Designing a minibinder against an anti-anti-sigma factor

Let's begin with a glutamine. It projects from a helix in the middle of our site, with leucines close by and charged residues toward the rim. It belongs to our target, an anti-anti-sigma factor from Pseudomonadaceae, and we approach it with a 63-residue minibinder. Every structure and every change in binding we discuss comes from computation, and none has been measured.

Here is the target: MFRLDHDSSAQPARMAIVGNLTIYEVRDAHAALLALLEAEERVPAWHLDLAAVEEIDSAGAQLLLALHKHLQQRGVQFAVHGHAAAAEELFELLHLHALLPGERQVPA

And here is the starting binder: SLEEKEKRLKAEVNSLIKAYLHDGYGDKEDMIDMMVRLAKKIMGSDESDEDLREYFKEVVKAQ

Predicted structure:
Amino acid sequence: MFRLDHDSSAQPARMAIVGNLTIYEVRDAHAALLALLEAEERVPAWHLDLAAVEEIDSAGAQLLLALHKHLQQRGVQFAVHGHAAAAEELFELLHLHALLPGERQVPA
Amino acid sequence: SLEEKEKRLKAEVNSLIKAYLHDGYGDKEDMIDMMVRLAKKIMGSDESDEDLREYFKEVVKAQ
């Protein structure tokens, strides 16, 4: 099961993925993300919370990478501010460091 | 087991291809890079990144 939660009043605005983000969910997840971003065009920064993700596969990771690049191209800040261990391990494995929590991405 | 690792790799690669072709999101280069990473981590492959990249480019092209 997949659910996209959001709080556009947070600073930065928050989106959260709850449940599964696998090949079985990515079509619905892609549509939900596009709808959210269209509805909230003026949001200058999004934090993605993955703490409630139960299962993710490489198709899910591909969608999140595409989300990051989409926002980056539009000058919208994007960072992950929550993680499930499974998602973090997958992102490390796939070398998707931009999707790792901000506190772990950059040694200052 | 090796059989389970091969099945997992094939499933992950097919999922990436299906998402790319059917849902139209993602970058082909990023997809191929992810396939290379999956192959190295799941199978423990010691083939070079360049060889694996070329292999997966042909796999995707054949789709």

That glutamine is the target's Gln62. The binder meets it with Leu16 from its first helix, Met34 from its second, and Tyr25 from the loop between them. Each round mutates the best design so far, which at the outset is the starting binder. Mutated residues are always the binder's, and the partners they touch are the target's.

Round 1. We change Glu12 to Met, Asp30 to Thr and Leu38 to His. Glu12 hydrogen-bonds with the target's Ser58, Asp30 forms a salt bridge with Lys69, and Leu38 rests against Leu93 and Leu94. Predicted affinity is badly compromised. The model finds no convincing placement for this binder. Polar pairings and a greasy contact are disturbed together, and any of them could be responsible.

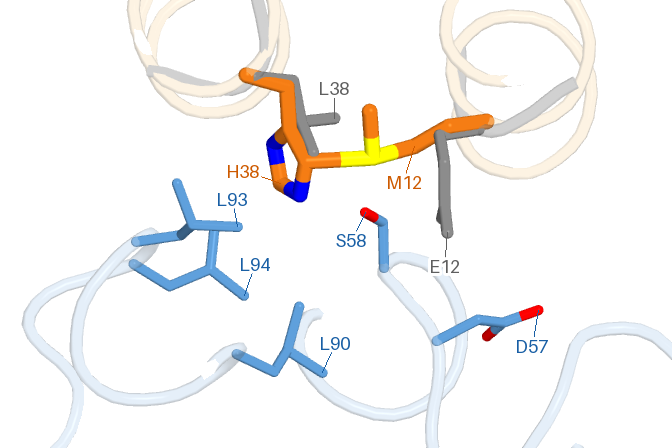
Leu38 to His and Glu12 to Met near the target's Asp57, Ser58, Leu93 and Leu94, with old side chains gray, new ones orange and target residues blue. Only one of the repeated predictions is pictured each time, with dashes for its possible hydrogen bonds; the text follows the consensus of the predictions, so the two can differ.

Round 2. Next come Leu16 to Gln, Leu38 to Val and Lys41 to Phe. Leu16 lies against the target's Ser58 and Gln62, while Leu38 and Lys41 share Leu93. Binding after these mutations is predicted to be far weaker. With no reliable pose to inspect, we can only suspect that glutamine is too polar for its place, or that valine falls short of the leucines.

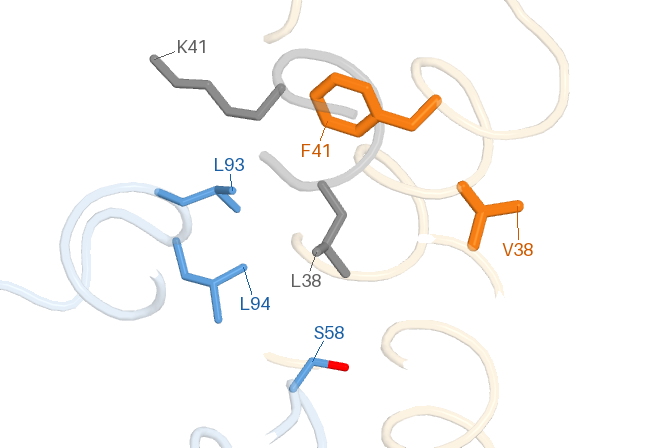
Leu38 to Val and Lys41 to Phe, laid onto the earlier pose beside the target's Ser58, Leu93 and Leu94.

Round 3. Now take Glu12 to Val, Met34 to Glu and Lys41 to Asn. The original residues touch, respectively, the target's Ser58, Gln62 with Leu94, and Leu93. Against the best design so far, the variant is computed to be much weaker. Its docking is uncertain. A carboxylate pressed against Leu94 would plausibly be costly, though the other mutations may contribute.

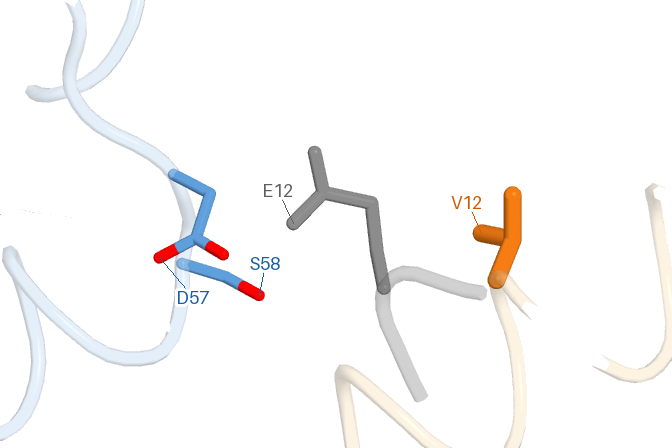
Glu12 to Val, superimposed on the earlier pose near the target's Asp57 and Ser58.

Round 4. We try Glu12 to Ser, Asp30 to Glu and Leu38 to Thr, altering the partners of the target's Ser58, of Leu65 and Lys69, and of Leu93 and Leu94. Expected affinity falls sharply, and no dependable complex emerges. Position 30 keeps its charge, but the other side chains shrink and may no longer reach their partners.

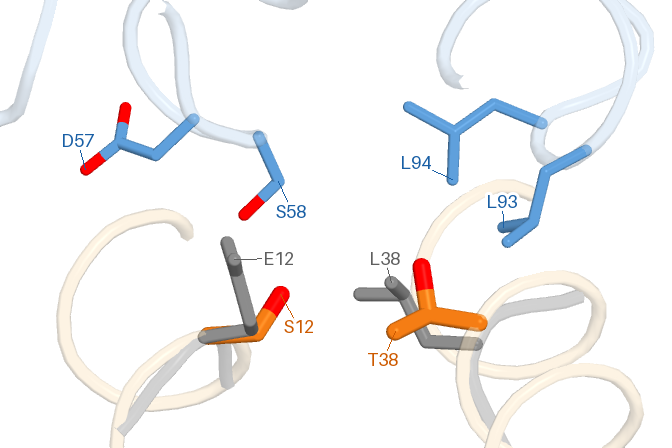
Glu12 to Ser and Leu38 to Thr, overlaid on the earlier pose with the target's Asp57, Ser58, Leu93 and Leu94.

Round 5. Here we have Glu12 to Asn, Asp30 to Leu and Met34 to Trp. Glu12 bonds to the target's Ser58, Asp30 pairs with Lys69, and Met34 spans Gln62 and Leu94. Modelled binding is weaker, and the pose is unresolved. Leucine cannot make a salt bridge, and rigid tryptophan may fit poorly where methionine can bend.

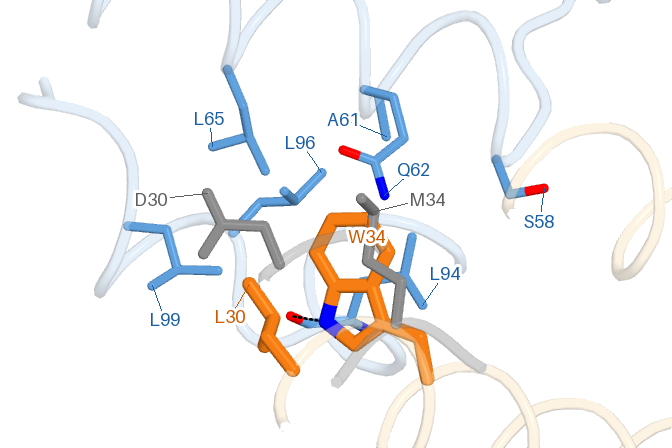
Met34 to Trp and Asp30 to Leu near the target's Gln62, Leu65 and Leu94.

Round 6. We turn to Tyr25 to Leu, Leu38 to Phe and Lys41 to Leu. Tyr25 nestles among the target's Val26, His30, Gln62, Leu63 and Ala66, and hydrogen-bonds to the backbone of Ala59; the other two border Leu93. Compared with the best design so far, the prediction is far weaker. We get no trustworthy pose. Leucine offers neither tyrosine's broad ring nor its hydroxyl, a likely cost that we cannot separate from the rest.

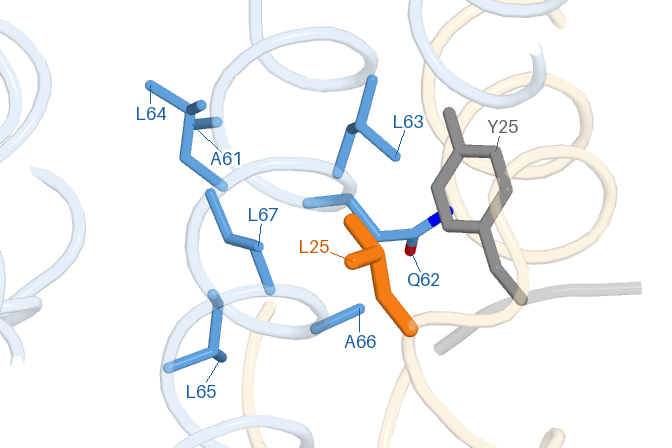
Tyr25 to Leu, placed on the earlier pose beside the target's Gln62, Leu63 and Ala66.

Round 7. Consider Ser15 to Val and Ala19 to Arg. Ser15 sits against the target's Ile23, and Ala19 just grazes Ile23, Ala59 and Gln62. Predicted affinity drops steeply. The binder has no settled position. Both replacements are larger, so perhaps this face of the first helix has little room to spare.

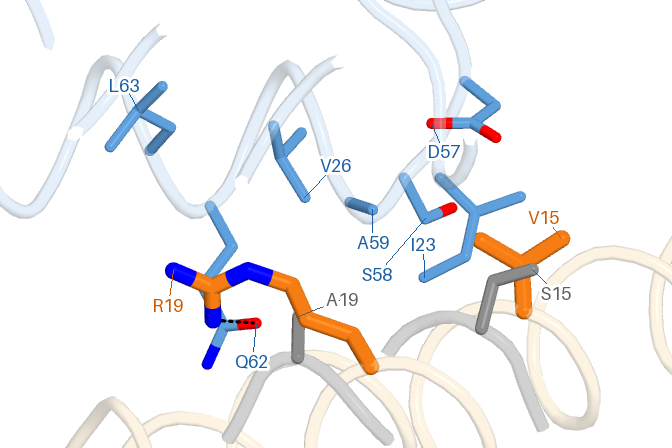
Ala19 to Arg and Ser15 to Val near the target's Ile23, Ala59 and Gln62.

Round 8. This time it is Glu12 to Gln and Ser15 to Ala. Glu12 bonds with the target's Ser58 while sitting near the like charge of Asp57, and Ser15 touches Ile23. Binding is predicted to be about the same, and we keep the starting design. Gln12 preserves the hydrogen bonds to Ser58, and Ala15 still meets Ile23. Removing the repulsion brings no evident gain in this pair, which suggests that reach and hydrogen bonding matter more than charge at position 12.

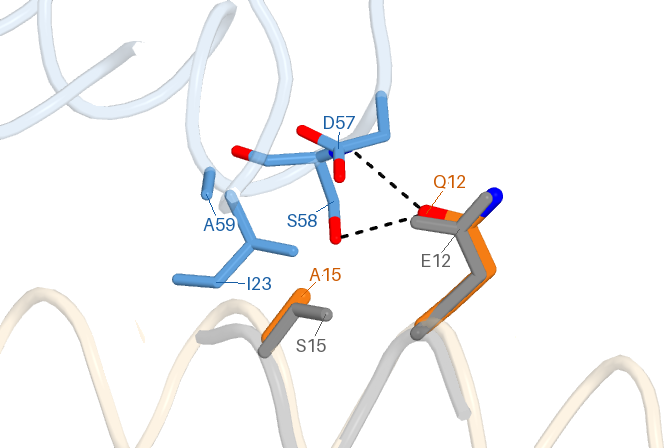
Glu12 to Gln and Ser15 to Ala beside the target's Ile23, Asp57 and Ser58.

Round 9. We combine Leu16 to His, Ala19 to Tyr and Lys41 to Phe. Leu16 and, faintly, Ala19 touch the target's Gln62, while Lys41 leans on Leu93. Relative to the best design so far, computed binding is much weaker. No clear binding mode appears. New rings near Gln62 could crowd the centre of the site, although Phe41 is also a suspect.

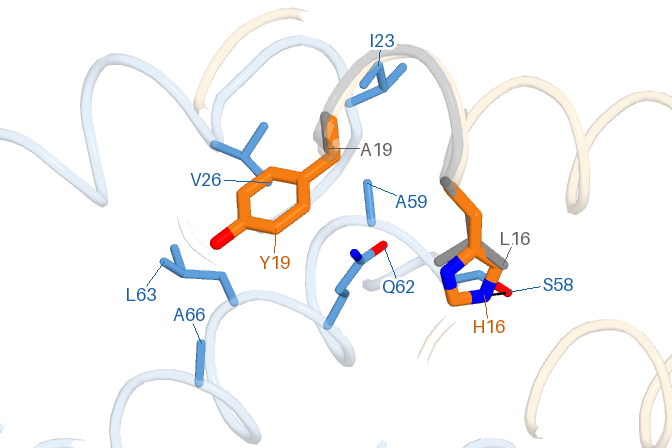
Leu16 to His and Ala19 to Tyr near the target's Ile23, Ser58, Ala59 and Gln62.

Round 10. The mutations are Glu12 to Tyr, at the contact with the target's Ser58, and Leu38 to Ile, at the contact with Leu93 and Leu94. Expected affinity is reduced, and the placement is doubtful. Tyrosine probably cannot reproduce glutamate's bonding geometry, and isoleucine, though just as greasy as leucine, branches closer to the backbone.

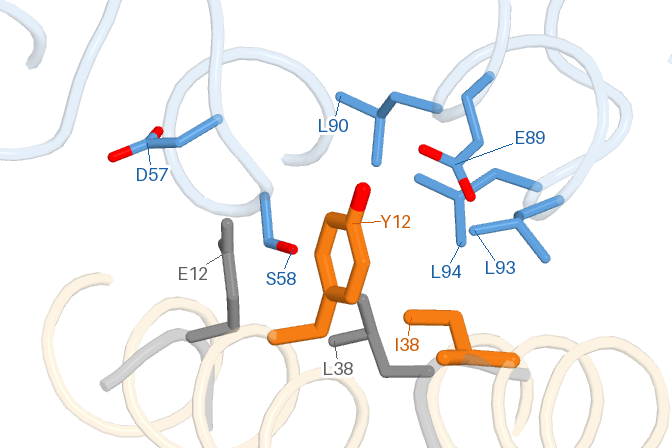
Glu12 to Tyr and Leu38 to Ile with the target's Asp57, Ser58, Leu93 and Leu94.

Round 11. Now we make Leu16 to Arg and Lys41 to Ile. Leu16 covers the target's Ser58 and Gln62, and Lys41 reaches Leu93. Modelled binding is far weaker, without a credible pose. Every replacement for Leu16 has been more polar, so it may need to stay nonpolar. Yet each has come with a mutation of Lys41, which could equally explain the losses.

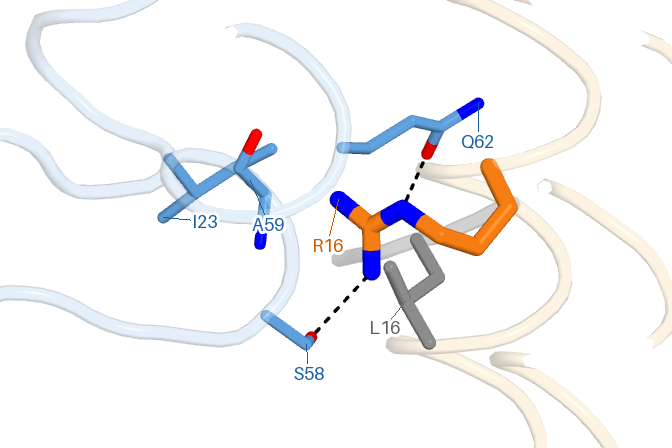
Leu16 to Arg among the target's Ile23, Ser58, Ala59 and Gln62.

Round 12. We change Arg37 to Phe, in the second helix, where arginine lies against the target's Leu94 and His95. Against the best design so far, predicted binding is stronger, so we carry Phe37 forward. The ring keeps both partners, although the binder's Leu38 loses touch with Leu93. This mutation stands alone and earns the credit. A nonpolar surface probably suits this leucine and histidine better than arginine's bulky charged tip.

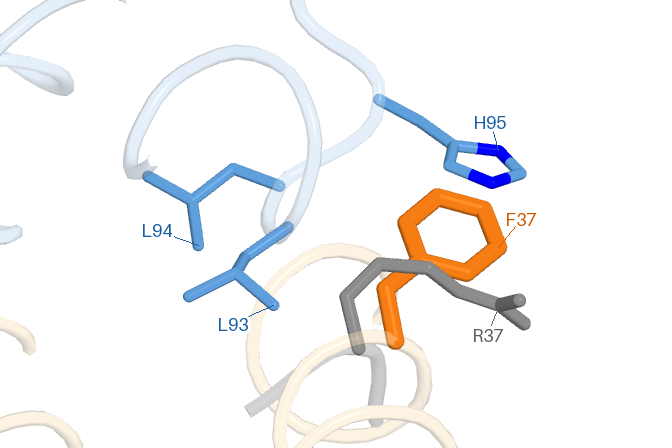
Arg37 to Phe beside the target's Leu93, Leu94 and His95.

Round 13. We try Arg8 to Tyr, Tyr25 to Lys and Phe37 to Ala. Arg8 forms a salt bridge with the target's Glu89, Tyr25 fills the space by Val26 and Leu63, and Phe37 covers Leu94 and His95. Computed affinity is severely compromised. The complex is too uncertain to read, but we have given up a charge pair and two packed rings, any of which might matter.

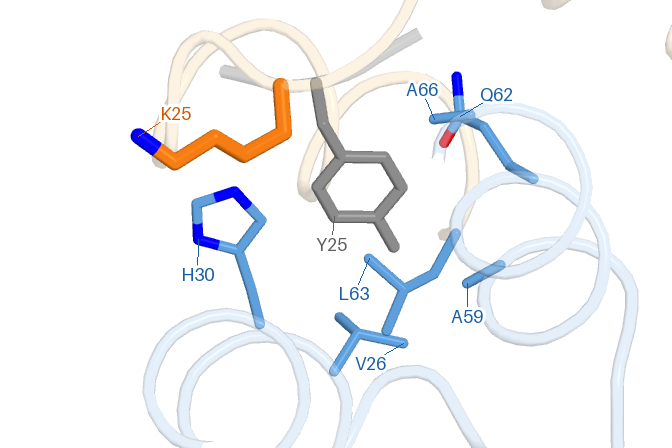
Tyr25 to Lys among the target's Val26, His30, Ala59, Gln62 and Leu63.

Round 14. Next are Lys18 to Glu, Leu21 to Phe and Asp23 to His. Lys18 touches the target's Ile23, Leu21 has no steady partner, and the binder's Asp23 makes a salt bridge with Arg27. Binding after these mutations is predicted to be stronger, and all three are kept. Glu18 still touches Ile23, and Phe21 makes no lasting contact. His23 gives up the salt bridge but lies against both Val26 and Arg27. That broader packing may outweigh an exposed charge pair, though no variant isolates it.

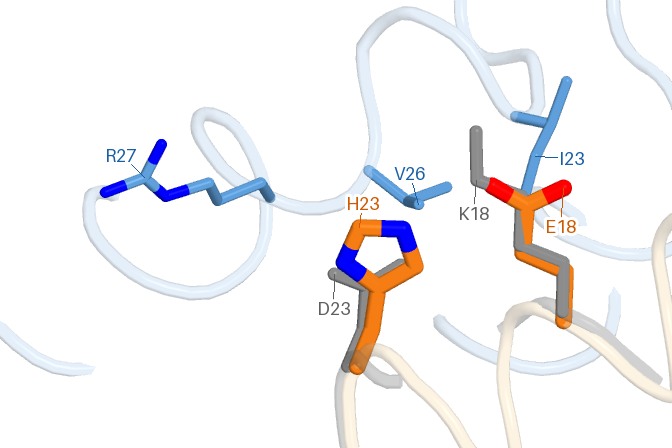
Asp23 to His and Lys18 to Glu near the target's Ile23, Val26 and Arg27.

Round 15. We take Ser15 to Gln and Phe37 to Arg. Ser15 now hydrogen-bonds to the target's Asp57, and Phe37 rests on Leu94 and His95. Compared with the best design so far, modelled binding is far weaker. Gln15 touches Ile23 and Asp57 but loses the hydrogen bond. Arg37 keeps the packing and even adds hydrogen bonds to His95 and the backbone of Leu94, so extra bonds are no guarantee. Reversing round 12 probably contributes, and the larger residue at 15 may too.

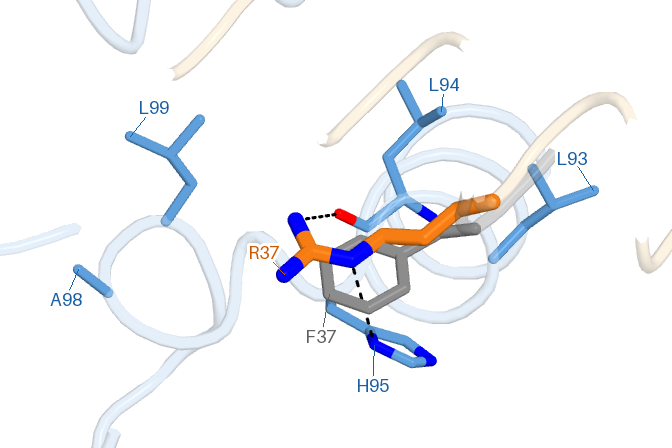
Phe37 to Arg beside the target's Leu93, Leu94 and His95.

Round 16. Here we change only Met31 to Tyr, at a position that just brushes the target's Gln62. Predicted affinity is greatly reduced. Tyrosine makes equally slight contact. Elsewhere, the binder's Leu9 gains contact with Leu93, its Leu16 backbone bonds to Ser58, and its Asp27 pairs with Lys69. These contacts do not explain the loss; perhaps the ring disturbs the binder's own packing.

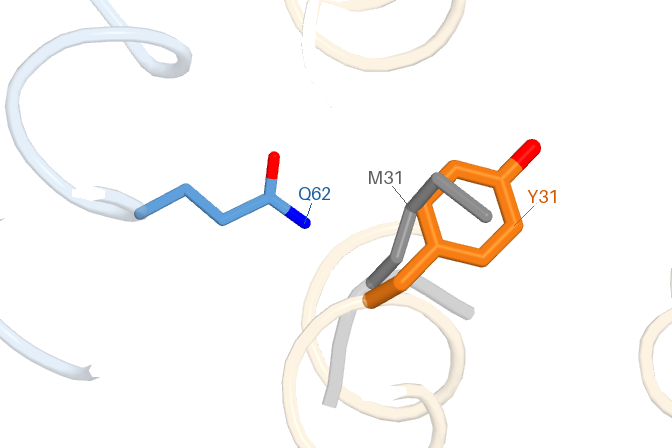
Met31 to Tyr near the target's Gln62.

Round 17. We pair Leu9 to Phe with Phe37 to Lys. Leu9 has no consistent target contact, while Phe37 lies on the target's Leu94 and His95. Binding is computed to be stronger, and we keep both. Phe9 still has no steady partner, and Lys37 retains Leu94 and His95, so the contacts leave the gain unexplained. Lysine's slender hydrocarbon chain may supply the packing while its charge stays in water, or Phe9 may help indirectly.

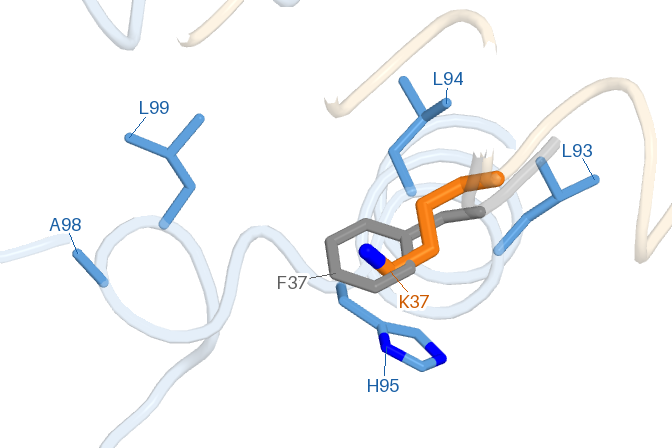
Phe37 to Lys beside the target's Leu93, Leu94 and His95.

The design from round 17 is the best overall, predicted to bind far better than the start, with a confidently modelled interface. It carries Leu9 to Phe, Lys18 to Glu, Leu21 to Phe, Asp23 to His and Arg37 to Lys.

Here is its sequence: SLEEKEKRFKAEVNSLIEAYFHHGYGDKEDMIDMMVKLAKKIMGSDESDEDLREYFKEVVKAQ

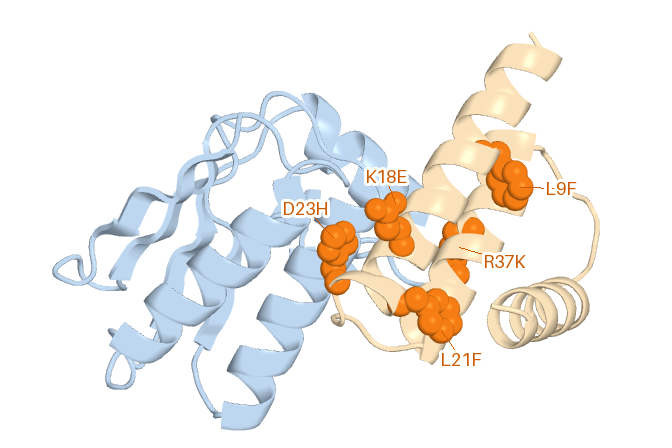
The final complex, with the target pale blue, the binder pale orange and the side chains that differ from the start as orange spheres.

So what does this target want? The predictions favor a binder that surrounds the target's Gln62 with Leu16, Tyr25 and Met34, with the tyrosine also packing by Val26, His30 and Leu63 and bonding to the backbone of Ala59. Along the first helix, they favor glutamate or glutamine at 12 for the target's Ser58, and small residues at 15 and 19, facing Ile23 and Ala59. Histidine at the binder's position 23 suits the target's Val26 and Arg27.

On the other side, the favored design pairs its Asp27 and Asp30 with the target's Lys69, and lays Lys37, Leu38 and Lys41 across the patch formed by Leu93, Leu94 and His95. Position 37 seems to want hydrocarbon surface, from phenylalanine or lysine, more than arginine's hydrogen bonds.

The predictions argue against tyrosine at 31 and, more tentatively because those mutations came in groups, against bulk at 15 and 19, polar residues at 16, and replacing Tyr25, Met34, Leu38 or Lys41.